The target is a bacterial 2Fe-2S ferredoxin.

Target sequence: MKAINITFTFQDGQPDQTHVAAEGESVLDVALNNNIQLQHNCGGVCGCSTCHVYIEQGENDLPEISDAEEDFIDRAENPRINSRLACQCVVQGGTSDLVVRIPPQHFLGH

Starting minibinder sequence: PSPAEQEATVLFMKHVVRKLVENAHKFSEREFKAKVRGVIRTLERLIPLMSVPLAIKRLNHMVERLNKYLN

Predicted complex (target, then binder):
Amino acid sequence: MKAINITFTFQDGQPDQTHVAAEGESVLDVALNNNIQLQHNCGGVCGCSTCHVYIEQGENDLPEISDAEEDFIDRAENPRINSRLACQCVVQGGTSDLVVRIPPQHFLGH
Amino acid sequence: PSPAEQEATVLFMKHVVRKLVENAHKFSEREFKAKVRGVIRTLERLIPLMSVPLAIKRLNHMVERLNKYLN
Repeated sequence: MKAINITFTFQDGQPDQTHVAAEGESVLDVALNNNIQLQHNCGGVCGCSTCHVYIEQGENDLPEISDAEEDFIDRAENPRINSRLACQCVVQGGTSDLVVRIPPQHFLGH
Repeated sequence: PSPAEQEATVLFMKHVVRKLVENAHKFSEREFKAKVRGVIRTLERLIPLMSVPLAIKRLNHMVERLNKYLN
């Protein structure tokens, strides 16, 4: 089982954090398992845009973005070309280390 | 075009594609396919102008998506 490092950077100014991710874990899973605040109202099912993140490094090694994910991202706050839904960014056997930027988490007050 | 202009282009075209697909029911099959082909032509003209790899990837993904409606 291959493991990688995910480095989370925070738009709100929190210091960077690096955590180990195993094959089969999503970026959302790793964030929640390490007590990083990230909205996730859809429980990891691609049905909302709340787990929106920016992939700063490693996009090519993540699962291909689906049409549905693209549509949810188009509705997200401040979409960028490197926007993904964290629940869809699942670590695979060929995935390299990731750098993920967490946007401000407005509705959680943090 | 600059990297910022390339990003703006990708985001704009992604919005165009989403709205076209969402509004498919407002057109006959013939009309919808004509609009799809028109958007594909625009995407294909834009792709060779891009230098940012992610911009190219996103525009190609839109072409793939839209071609599904022509089969």

All structures and effects on binding described here are computed predictions, not measurements.

Can you tell if the binder swap His15→Tyr compromises predicted binding?

Result: Yes, predicted binding is weaker, and the starting design remains the running best. His15, on the binder's first helix, lies against the target's Asp74 and hydrogen-bonds to it. Tyrosine keeps no lasting contact, perhaps because its longer side chain puts the hydrogen-bonding group in the wrong place. Nearby, binder Lys14 gains a salt bridge to Asp74 but stops packing against target Glu70, and binder Arg18 stops packing against target Asp71.

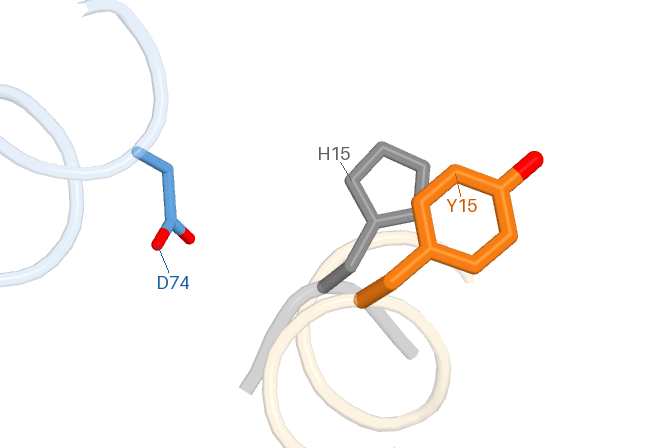
His15→Tyr beside target Asp74, with the old side chain in gray, the new one in orange and the target in blue. Here and below, any dashes link polar atoms that lie close in one sampled model; the description keeps to bonds found in a majority of the models.

Can you say whether Pro1→Ser raises predicted binding?

Result: It does, and this design becomes the running best. Position 1 lies in a loop at the start of the binder, where neither proline nor serine stays in touch with the target. The contacts do not explain the gain.

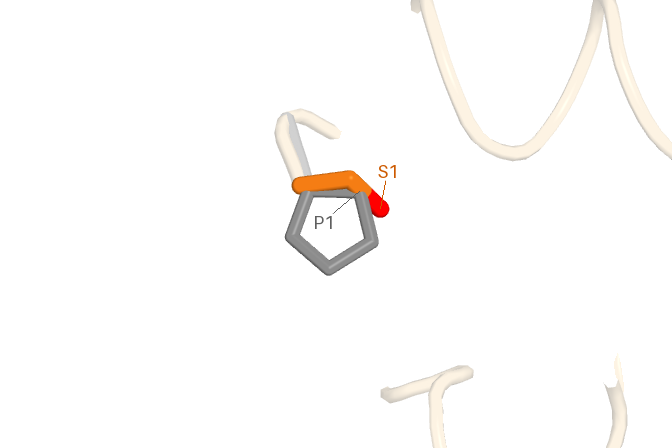
Pro1→Ser, with no target residue near enough to draw.

Do Glu7→Trp and Lys57→Leu together reduce the binder's predicted affinity for the target?

Result: Yes, modelled affinity falls sharply, and both swaps are dropped. Glu7, on the first helix, rests against target Arg80 and Ile81, forming a salt bridge with the arginine and a hydrogen bond to the isoleucine's backbone. Lys57, on the third helix, hydrogen-bonds to target Asn60. The new design cannot be placed reliably on the target. Losing these polar links is a plausible cause, though this design alone cannot separate the swaps.

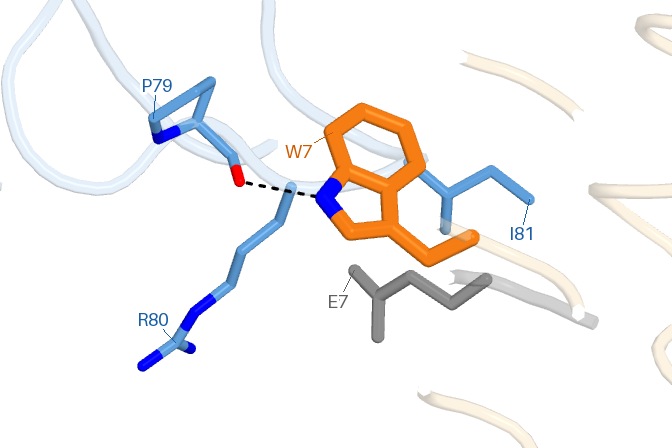
Glu7→Trp with target Pro79, Arg80 and Ile81.

Is Leu11→Asn expected to compromise binding?

Result: Yes, predicted binding suffers badly, so leucine stays. From the first helix, Leu11 nestles against Pro79, Arg80 and Ile81 in a target loop. Asparagine only grazes target Asp74, Pro79 and Arg80, and binder Lys14 no longer packs against Asp74. A polar amide is probably a poor substitute for leucine against the hydrocarbon parts of this loop.

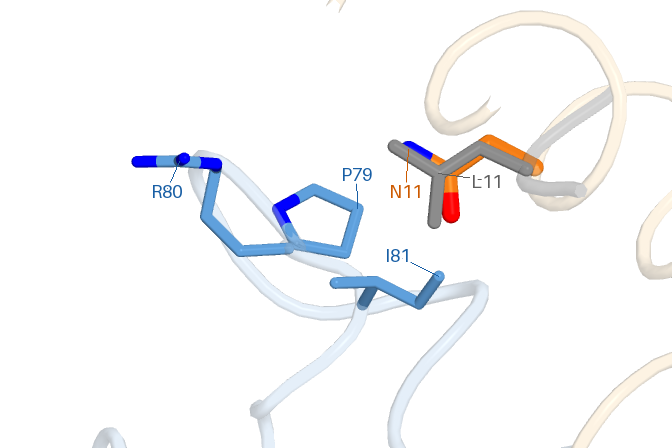
Leu11→Asn facing target Pro79, Arg80 and Ile81.

Would you say Arg65→Ala raises predicted binding?

Result: It doesn't; it lowers it greatly, and the running best stands. Arg65, on the third helix, lies along target Asp67 and forms salt bridges with both Asp67 and Asp71. With alanine, no dependable bound arrangement emerges, probably because a methyl group has neither the reach nor the charge to engage this acidic patch.

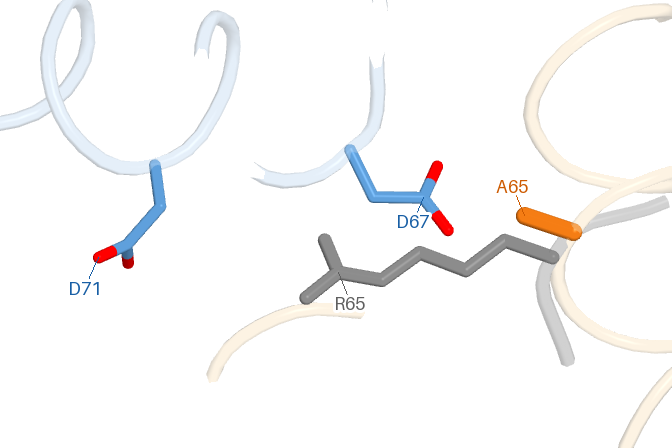
Arg65→Ala with target Asp67 and Asp71.

Does Lys57→Thr reduce the binder's computed affinity?

Result: No, computed affinity seems steady, but the swap is not carried forward. The hydrogen bond from Lys57 to target Asn60 disappears, and the shorter threonine makes no stable contact in its place. That bond appears dispensable, which points toward Glu7→Trp as the likelier cause of the earlier paired loss, although leucine at 57 is not tested alone.

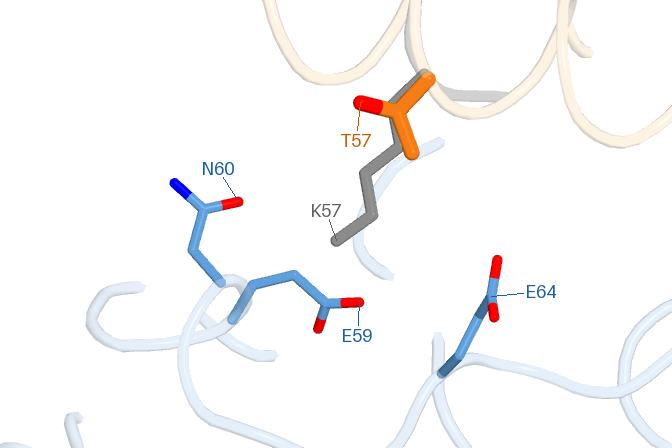
Lys57→Thr near target Glu59, Asn60 and Glu64.

Can you tell if Leu11→Lys with Arg65→Pro compromises predicted binding?

Result: Yes, severely, and neither swap is kept. The design has no trustworthy position on the target. Lysine puts a charge where Leu11 fits against target Pro79, Arg80 and Ile81. Proline cannot reproduce the salt bridges from Arg65 to target Asp67 and Asp71, and it may also distort the third helix. Either change could be enough.

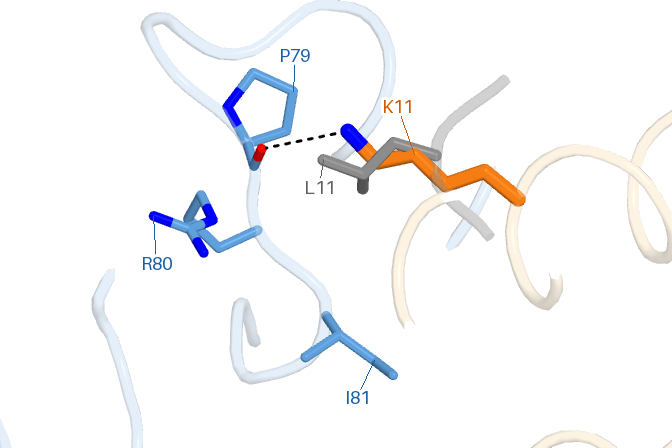
Leu11→Lys beside target Pro79, Arg80 and Ile81.

Is Val10→Ser predicted to raise binding?

Result: No, it lowers predicted binding, and valine is retained. Val10, on the first helix, sits against target Ile81, whereas serine only brushes it. Trading a branched, nonpolar side chain for a small polar one likely leaves the hydrophobic isoleucine less well covered.

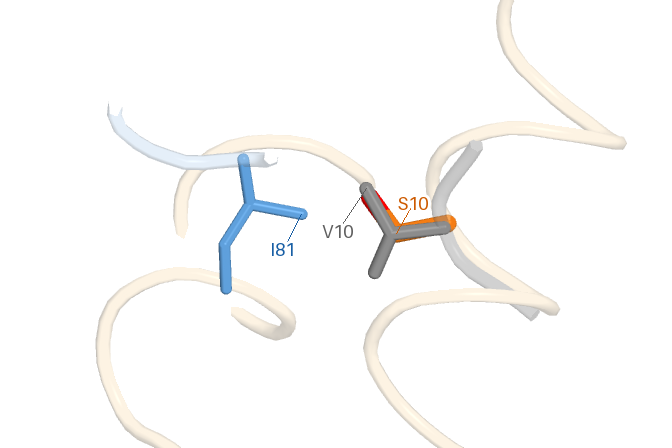
Val10→Ser next to target Ile81.

Do Leu11→Gln and Arg58→Glu reduce modelled affinity?

Result: Yes, modelled affinity drops steeply, and the running best is unchanged. Arg58, on the third helix, forms a salt bridge with target Glu59, leans on Ile65 and hydrogen-bonds to the backbone of Ile81. The variant yields no reliable complex. Glutamate would be expected to repel Glu59, while glutamine brings a polar group to Leu11's place on the target loop. Their shares of the loss are unknown.

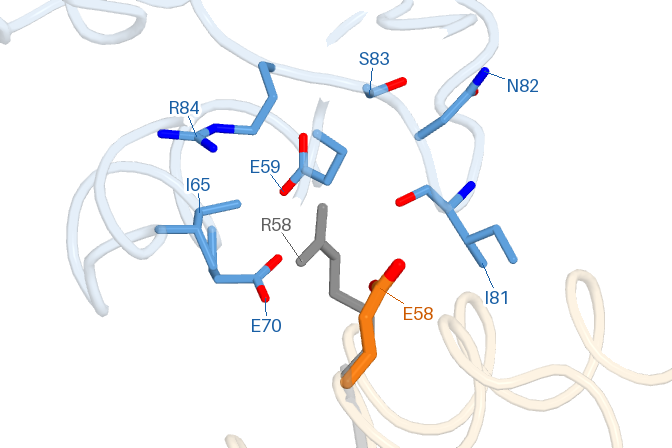
Arg58→Glu, laid onto the earlier design's pose, with target Glu59, Ile65, Glu70, Ile81, Asn82, Ser83 and Arg84.

Would you expect Leu11→Asn with Arg18→His to compromise binding?

Result: Yes, predicted binding is far weaker, and the pair is discarded. Arg18, on the first helix, lies against target Asp71 and Asp74 and makes a salt bridge to Asp74, despite the nearby positive charge of target Arg75. Histidine is shorter and mostly neutral, but the design's placement is too uncertain to show its contacts. Leu11→Asn is very damaging alone, so little can be concluded about position 18.

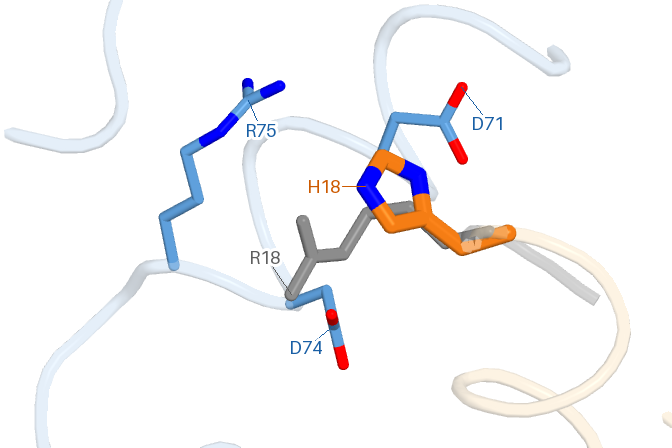
Arg18→His with target Asp71, Asp74 and Arg75.

Can you say whether Ala55→Asp raises computed binding?

Result: It doesn't; it lowers it a great deal, so alanine stays. Both side chains, on the third helix, merely skim target Ile81. Elsewhere, binder Lys57 gains a salt bridge to target Glu64, binder Arg58 gains one to target Glu70 while nearing the positive Arg84, and binder Lys14 stops packing against target Asp74. A charge beside the hydrophobic Ile81 may be costly, and extra salt bridges evidently do not guarantee a better design.

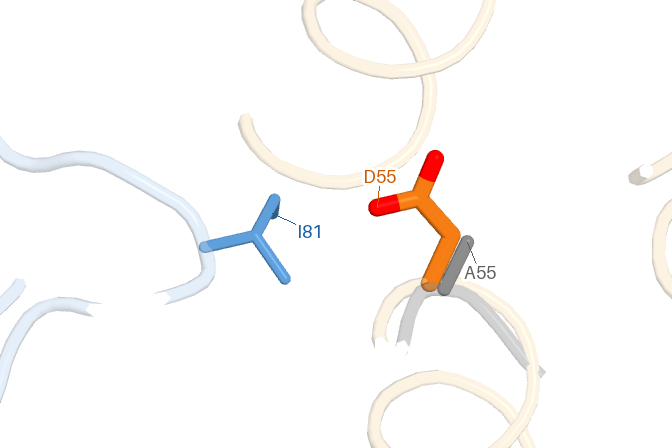
Ala55→Asp beside target Ile81.

Does Leu11→Ala reduce the binder's predicted affinity?

Result: Yes, predicted affinity decreases greatly, and the swap is rejected. Leucine spans target Pro79, Arg80 and Ile81, but with alanine the binder finds no convincing placement. Since alanine is also nonpolar, the position seems to need bulk as well as hydrophobic character.

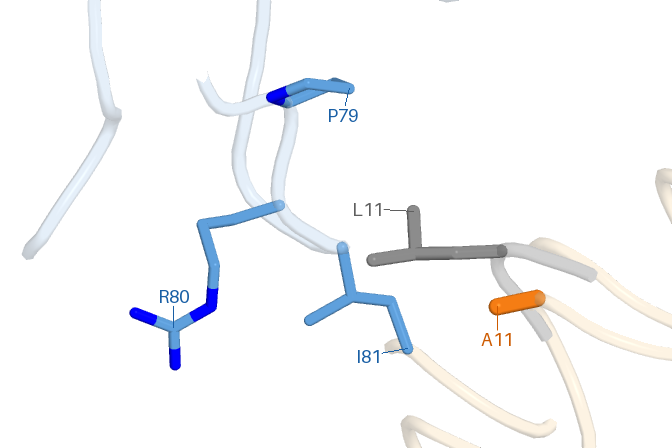
Leu11→Ala opposite target Pro79, Arg80 and Ile81.

Can you tell if Arg65→Tyr compromises modelled binding?

Result: Yes, heavily, and arginine remains. The complex can no longer be modelled with confidence. Tyrosine is large and can donate a hydrogen bond, but cannot replace the salt bridges to target Asp67 and Asp71. Together with the alanine design, this suggests that positive charge matters here more than size alone.

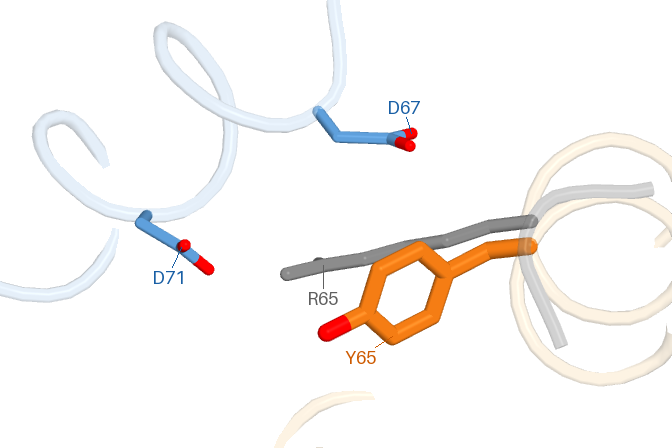
Arg65→Tyr near target Asp67 and Asp71.

Would you say Leu11→Ile with Arg18→Lys raises predicted binding?

Result: No, predicted binding falls a long way, and neither swap is adopted. Isoleucine keeps the hydrophobic character facing target Pro79, Arg80 and Ile81, and lysine keeps the charge that pairs with target Asp74, yet no clear binding mode results. Exact shape may matter at one or both sites: isoleucine branches closer to the backbone than leucine, and lysine lacks arginine's broad, flat tip.

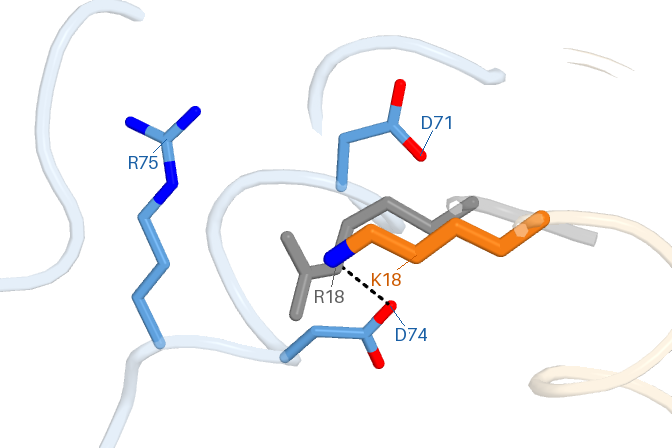
Arg18→Lys with target Asp71, Asp74 and Arg75.

Do the binder swaps Met62→Leu and Glu64→Arg reduce predicted affinity?

Result: No, predicted affinity increases, and both enter the running best. Neither original residue, on the third helix, holds a contact with the target. Now binder Arg64 forms a salt bridge with the target's own Glu64, and Leu62 lightly touches target Glu70. The charge reversal plausibly suits this acidic surface, but neither swap is tested alone.

The surroundings shift too. Binder His15 packs against target Asp74, binder His61 against target Glu64, and binder Arg65 adds a salt bridge to target Glu70. Meanwhile binder Lys14 loses its bridge to Glu70 and its packing against Asp74, and binder Arg58 no longer leans on target Ile65.

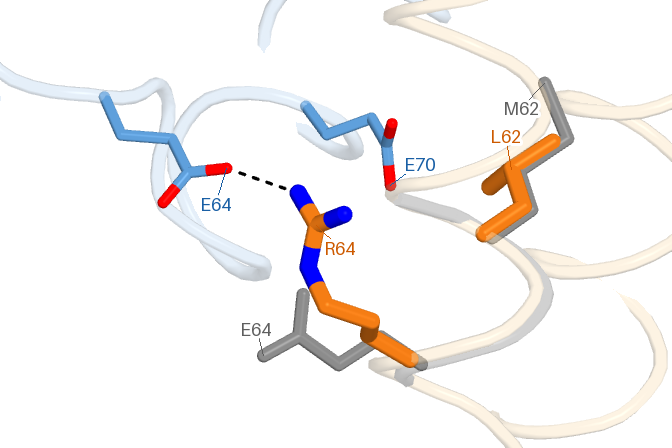
Binder swaps Glu64→Arg and Met62→Leu with target Glu64 and Glu70.

Is Arg45→Ser expected to compromise binding?

Result: No, predicted binding is about the same, and the running best keeps arginine. Position 45 is on the binder's second helix, where neither side chain engages the target, consistent with the lack of change.

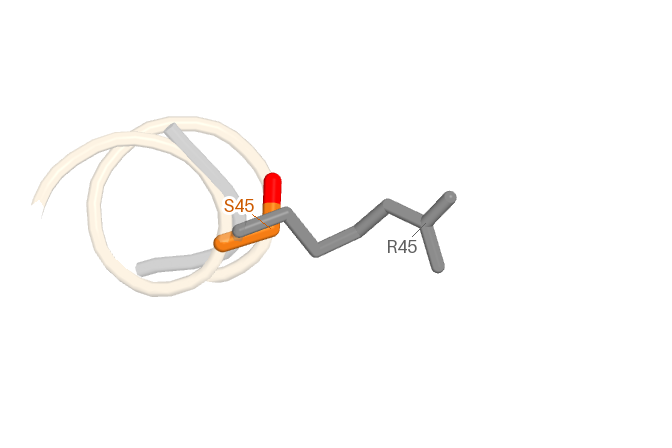
Arg45→Ser, with no target residue close enough to show.

Can you say whether Lys14→Gln raises predicted binding?

Result: It does, and the swap joins the running best. Lys14, on the first helix, still rests against target Glu70 but has already lost its salt bridge there. Glutamine preserves the packing without the charge. Binder Leu62 now settles against Glu70, while binder Arg65 loses its bridge to target Asp67 and binder Arg58 comes close to the like-charged target Arg84. Removing a charge that lacks a target partner may help, though these mixed changes do not fully explain the gain.

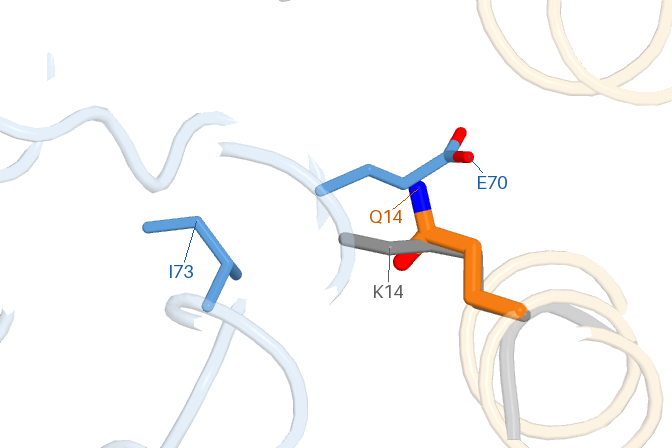
Lys14→Gln with target Glu70 and Ile73.

The best design overall carries Pro1→Ser, Lys14→Gln, Met62→Leu and Glu64→Arg. It is predicted to bind far better than the starting design, and its interface is modelled with confidence.

Final sequence: SSPAEQEATVLFMQHVVRKLVENAHKFSEREFKAKVRGVIRTLERLIPLMSVPLAIKRLNHLVRRLNKYLN

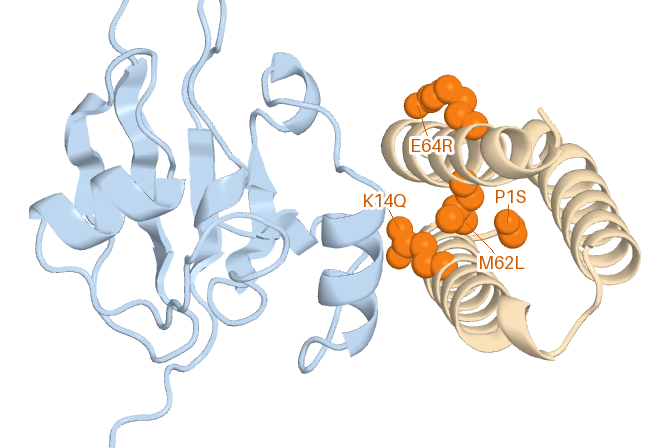
The final complex, with the target in pale blue, the binder in pale orange and side chains that differ from the start as orange spheres.

The predictions favor a binder whose first and third helices cover the target's Pro79–Ile81 loop and complement its acidic surface. At the loop, they favor nonpolar side chains of the right size, valine at binder position 10 and especially leucine at 11, alongside Glu7, which pairs with target Arg80.

Across the acidic surface, they favor His15 hydrogen-bonding to target Asp74 and Arg65 reaching target Glu70 and Asp71. Binder Arg18, Arg58 and Arg64 pair with target Asp74, Glu59 and Glu64 respectively, though each is only varied alongside another swap. Positive charge is not needed everywhere: neutral Gln14 and Leu62 both sit against target Glu70 in the best design, and positions 45 and 57 tolerate small polar residues.

The predictions argue against shrinking Leu11, making position 10 or 11 polar, putting tyrosine at 15, placing an acid at 55 beside target Ile81, or removing the positive charge at 65.